The target, a bacterial methyltransferase domain-containing protein: MTTPVSASHWDAVYDGRADRDLTWHQEDPQPSLDLVLQGGPAGNLSVIDIGAGRARLGRALIASGVRDLALLDLSPIALAGVTAQFADLAVQPRLIVADVTTWTPDRRWNVWHDRAVFHFLTEPEQRAAYRRRLIEATEPGARVIIATFAEDGPERCSGLPVMRHDAASLSRELGDGFELLQSFRHLHQTPSGRSQAFRYSVFRRR

The starting binder, a 78-residue miniprotein: MYRIFFFNLLESGEIRFNPKVFDIDKSREEAEEAAKRIREENPQFSSYAIIDGPLVLLFDSKNGKRIDFEEIFKKLRR

The site on the target comprises a helical stretch from Pro76 to Phe86, a strand from Arg94 to Val97, and nearby loops and helical residues, including Asp11, Tyr14 and Asp15. All structures and binding changes described here are a computational model's predictions, not experimental observations. The starting binder, our first baseline, has no reliable docking position.

The first variant, p.Phe5Ile/p.Val21Glu, alters the binder's first strand and a loop, neither with assignable contacts. It is predicted to impair binding. The binder remains unplaced, so no contact explains the loss.

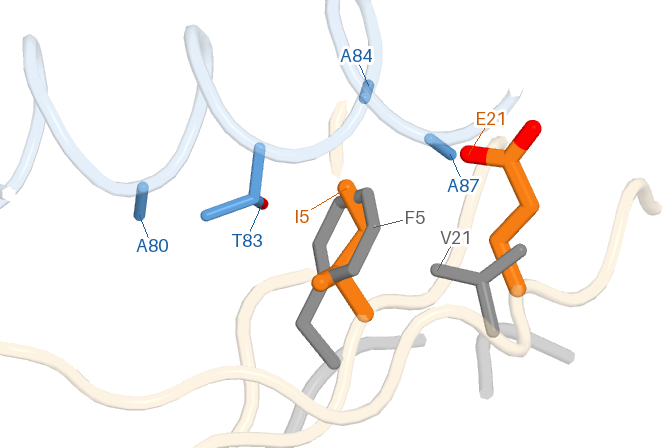
p.Phe5Ile/p.Val21Glu near target Ala80, Thr83, Ala84 and Ala87, with old side chains gray, new ones orange and target residues blue. Each close-up shows one of several predicted models, with close polar atoms joined by dashes; only those that persist from model to model count as bonds in the text.

In p.Ile15Val/p.Arg77Gly, the mutations fall in the undocked binder's second strand and second helix. Predicted binding is weaker, again without a settled pose. Glycine may destabilize the helix.

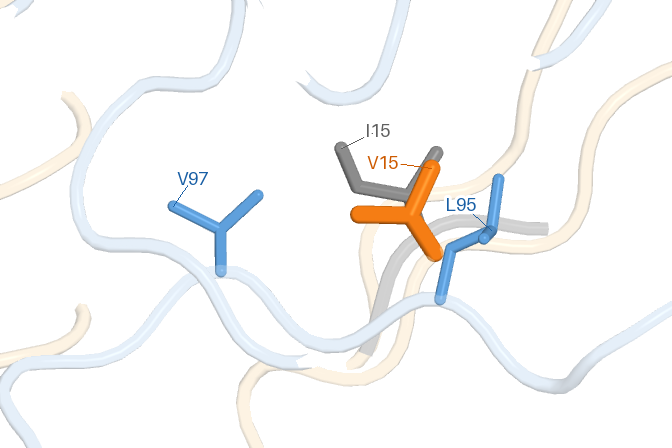
p.Ile15Val with target Leu95 and Val97.

The pair p.Phe69Arg/p.Phe73Ile replaces two aromatics in that helix, whose target partners are undefined. This is expected to reduce affinity, and no interface emerges to say why.

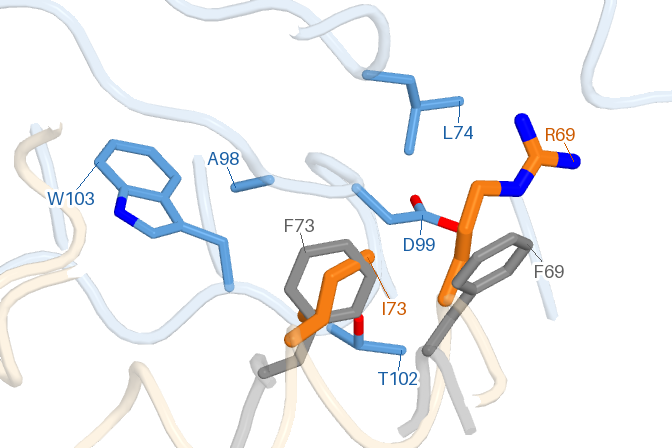
p.Phe69Arg/p.Phe73Ile near target Leu74, Asp99 and Trp103, with the old binder laid onto the new pose.

Next, p.Leu9Val/p.Phe73Ala shrinks hydrophobic residues in the first strand and second helix, both without known contacts. The variant is predicted to be damaging. Docking stays uncertain, although lost nonpolar surface is a possible cause.

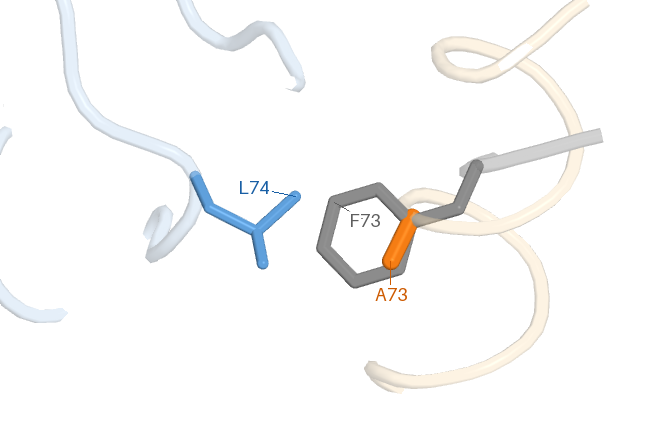
p.Phe73Ala beside target Leu74, with the old binder laid onto the new pose.

With p.Glu14Tyr/p.Phe17Thr, both mutations lie in the second strand, which has no established partners. Predicted binding is weaker, and the still undefined pose offers no explanation.

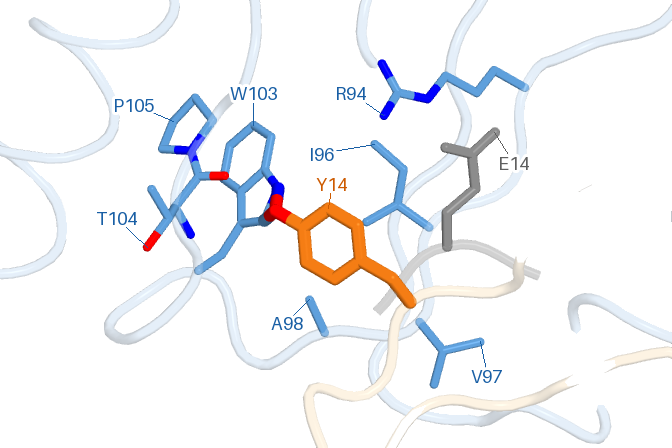
p.Glu14Tyr with target Arg94, Ile96, Val97 and Trp103.

The variant p.Pro54Leu/p.Leu55Met changes a loop residue and the start of the fifth strand, neither reliably placed on the target. It is predicted to be tolerated, leaving binding about the same. No convincing interface forms, and the baseline stands.

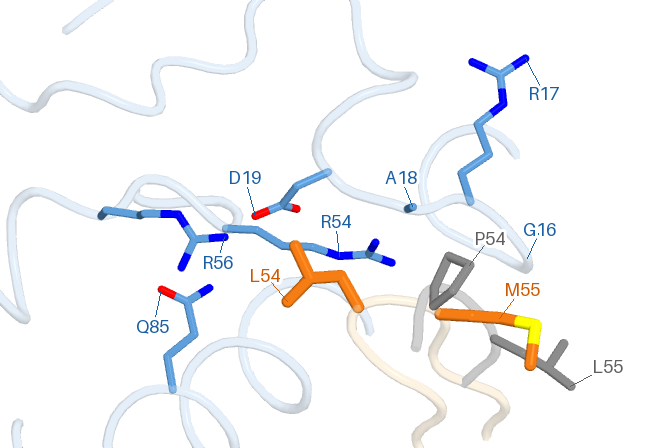
p.Pro54Leu/p.Leu55Met near target Arg17, Asp19, Arg54 and Arg56.

In p.Val56Glu/p.Glu70Leu, the fifth strand gains a charge and the second helix loses one, at positions with no defined contacts. This is predicted to impair binding, for reasons the unresolved pose cannot reveal.

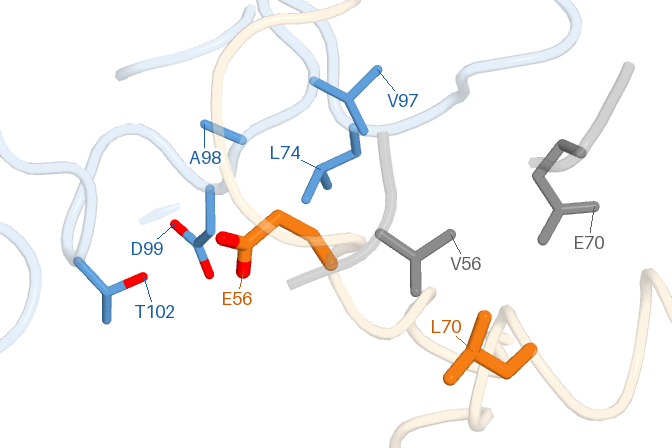
p.Val56Glu/p.Glu70Leu near target Leu74, Val97 and Asp99, with the old binder laid onto the new pose.

The pair p.Phe5Thr/p.Phe17Tyr puts hydroxyl-bearing residues in the first two strands, replacing phenylalanines with no assigned partners. Predicted binding is far stronger, and this becomes the baseline. The binder now docks: its Thr5 hydrogen-bonds to target Thr83, while its Tyr17 lies against target Phe86, Ala87, Gln92 and Leu95 and hydrogen-bonds to the Pro93 backbone. These directional bonds plausibly fix the orientation, though neither mutation can be credited alone.

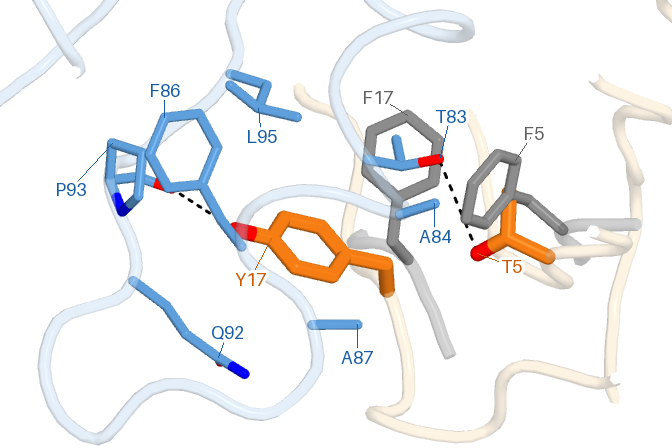
p.Phe5Thr/p.Phe17Tyr with target Thr83, Phe86, Pro93 and Leu95.

Then p.Tyr17Pro/p.Val21Gln replaces that tyrosine and a loop valine resting on target Ala84. It is expected to reduce affinity. Binder Pro17 makes no lasting contact, and Gln21 only grazes target Gly81 and Ala84. The pose shifts, breaking a salt bridge from binder Arg77 to target Asp99. Proline supplies neither ring packing of that size nor a hydroxyl, and probably distorts the strand.

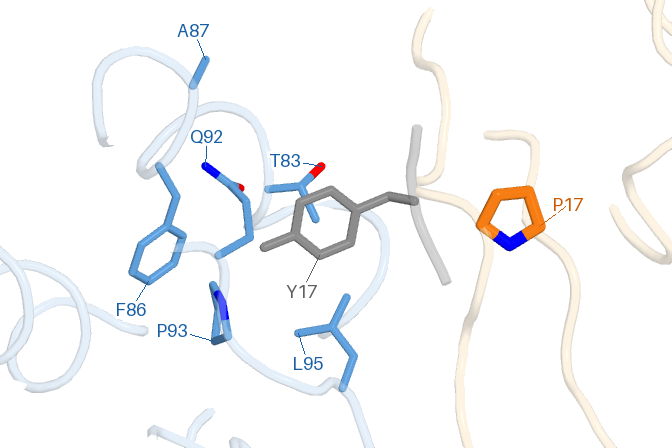
p.Tyr17Pro with target Phe86, Gln92, Pro93 and Leu95.

In p.Leu9Phe/p.Gly53Asp, the outgoing first-strand leucine just brushes target Val97, and the loop glycine just brushes target Arg54. The variant is predicted to improve binding and is carried forward. Binder Phe9 reaches both Pro76 and Val97 on the target, whereas Asp53 finds no steady partner. Better filling by the ring is a likely contributor, but contacts also rearrange elsewhere, with binder Leu58 now meeting target Ile77.

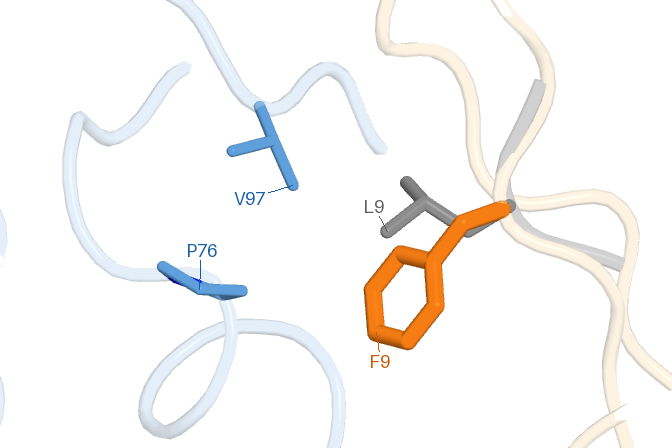
p.Leu9Phe with target Pro76 and Val97.

The variant p.Tyr17Pro/p.Ile51Glu removes a tyrosine now touching target Thr83, Gln92, Pro93 and Leu95, and a fourth-strand isoleucine covering target Gly81. Predicted binding is far weaker, and the defined pose disappears. Losing the tyrosine's contacts may be compounded by placing a carboxylate against a helix surface with no charge to balance it.

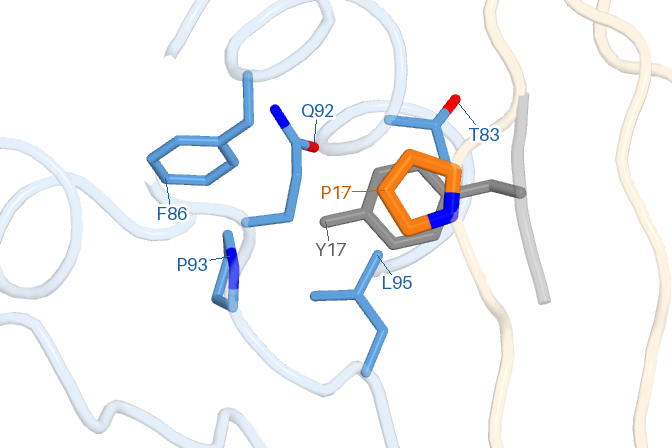
p.Tyr17Pro with target Thr83, Phe86, Gln92, Pro93 and Leu95.

Next comes p.Glu14Lys/p.Phe69Tyr. Binder Glu14 forms a salt bridge with target Arg94, though it also sits near Asp106, and binder Phe69 contacts target Asp11 and Ile77. The pair is predicted to be severely damaging, and the binder no longer docks reliably. Lysine would face a like charge in Arg94, and the added hydroxyl may fit poorly; their effects cannot be separated.

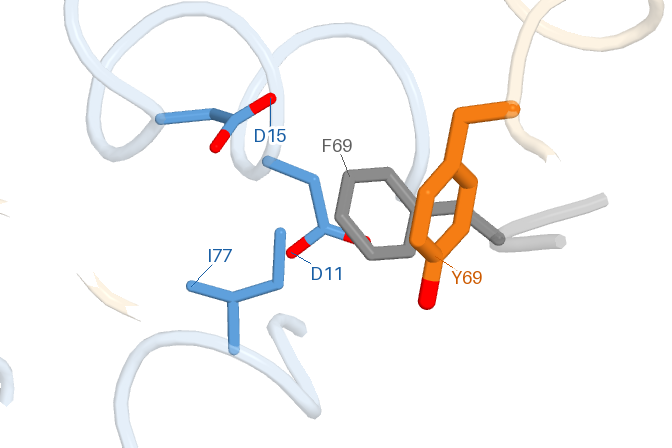
p.Phe69Tyr near target Asp11, Asp15 and Ile77, with the variant laid onto the earlier design's pose.

With p.Pro19Ile/p.Val21Met, the binder changes a loop proline touching target Gln92 and the valine touching target Ala84 and Ala87. This is predicted to impair binding. Binder Ile19 meets target Thr83, and Met21 keeps only Ala84. Despite some new packing elsewhere, binder Ile15 loses target Val97 and binder Tyr17 loses target Thr83 and Leu95, suggesting that the altered loop unseats the second strand.

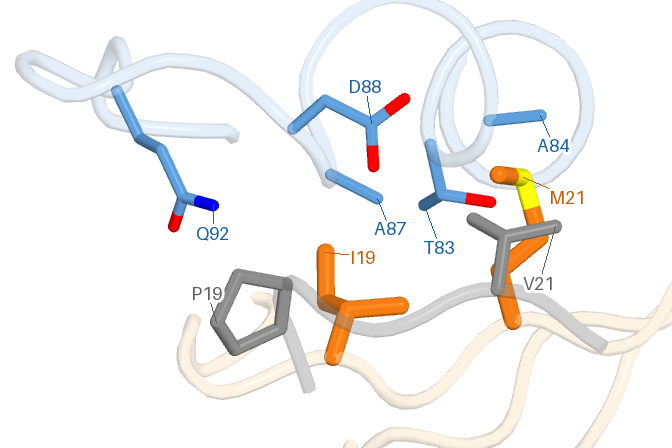
p.Pro19Ile/p.Val21Met with target Thr83, Ala84, Ala87 and Gln92.

The variant p.Asn18Thr/p.Phe69Met replaces a loop asparagine lacking a steady partner and the phenylalanine against target Asp11 and Ile77. It is expected to enhance affinity and becomes the baseline. Binder Thr18 lightly touches target Thr83, while Met69 keeps both of phenylalanine's partners. Flexible methionine may fit more comfortably, but the contacts change too little to explain the gain.

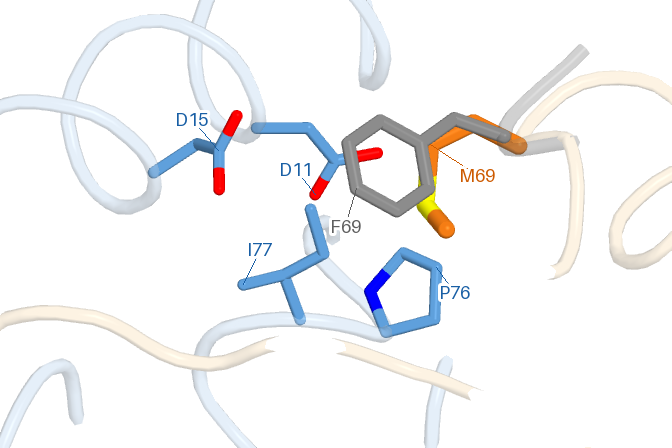
p.Phe69Met with target Asp11, Asp15, Pro76 and Ile77.

In p.Glu14Gln/p.Val56His, the binder gives up the charge that pairs with target Arg94 and a valine nestled against target Ile77 and Gly81. Predicted binding is much weaker, with no dependable pose. Glutamine cannot form the salt bridge, and histidine may be too bulky and polar for the valine's place. Either could be responsible.

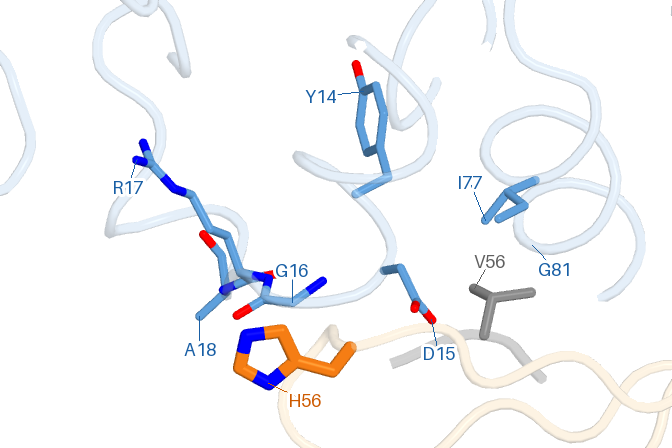
p.Val56His near target Tyr14, Ile77 and Gly81, with the variant laid onto the earlier design's pose.

The pair p.Phe9Leu/p.Asp53Asn changes the ring on target Pro76 and an aspartate that, in this baseline, forms a salt bridge with target Arg54. It is predicted to impair binding. Binder Leu9 contacts target Val97 instead, and Asn53 scarcely reaches Arg54. Contacts gained elsewhere apparently fail to offset the lost ring packing and charge pair.

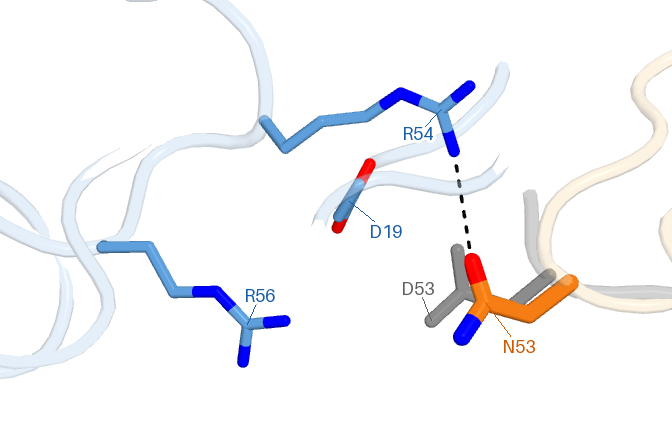
p.Asp53Asn with target Asp19, Arg54 and Arg56.

In p.Phe7Ile/p.Leu58Val, the first-strand phenylalanine rests on target Ala80, and the fifth-strand leucine on target Ile77 and Ala80. The variant is predicted to be advantageous and is kept. Binder Ile7 spans target Ala80 and Thr83, while Val58 retains Ile77. Binder Tyr17 regains target Phe86 and Ala87, and the Thr18 backbone hydrogen-bonds to target Gln92, though a few other contacts lapse. Smaller, β-branched side chains suit strands and may let the sheet settle closer to the target helix.

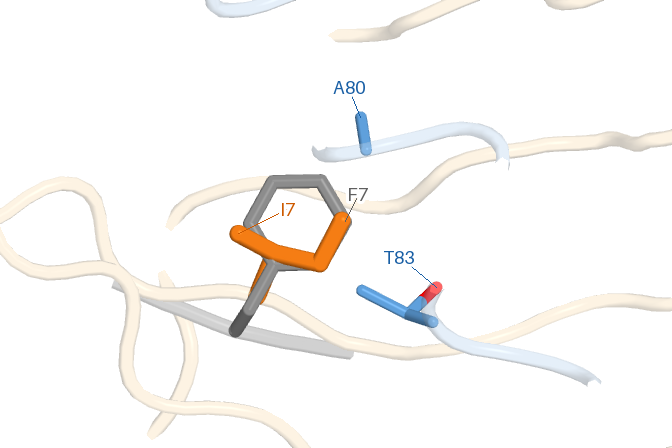
p.Phe7Ile with target Ala80 and Thr83.

That variant is the best overall, with a confidently modelled interface and far stronger predicted binding than the start. It carries p.Phe5Thr/p.Phe7Ile/p.Leu9Phe/p.Phe17Tyr/p.Asn18Thr/p.Gly53Asp/p.Leu58Val/p.Phe69Met.

Its sequence: MYRITFINFLESGEIRYTPKVFDIDKSREEAEEAAKRIREENPQFSSYAIIDDPLVLVFDSKNGKRIDMEEIFKKLRR

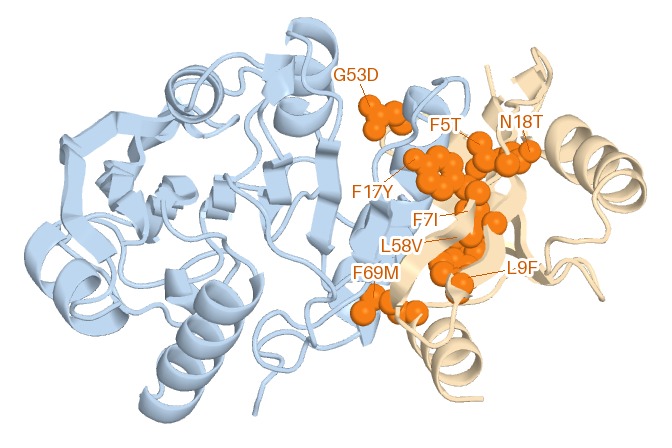
The whole final complex, with the target pale blue, the binder pale orange and side chains that differ from the start as orange spheres.

For this target, the predictions favor a sheet that covers the Pro76 to Phe86 helix and pairs with the neighboring strand, here through backbone hydrogen bonds from binder Gly13 and Ile15 to target Val97 and Leu95. Over target Ile77, Ala80, Gly81 and Ala84, they favor compact aliphatic residues at binder positions 7, 21, 51, 56 and 58. Hydroxyls suit binder positions 5 and 17: threonine for target Thr83, and tyrosine for the Pro93 backbone and surrounding nonpolar surface. Target Pro76 is well covered by binder Phe9, Met69, Ile72 and Phe73. At the edges, acids at binder positions 14 and 53 meet target Arg94 and, in the final model, Arg56, while binder Arg66 pairs with target Asp15.

The predictions argue against proline at binder position 17, removing either acid, shrinking Phe9 or Phe73, and putting charged or larger polar residues at 21, 51, 56 or 69. Because every mutation came with a partner, each of these single-position preferences remains an inference.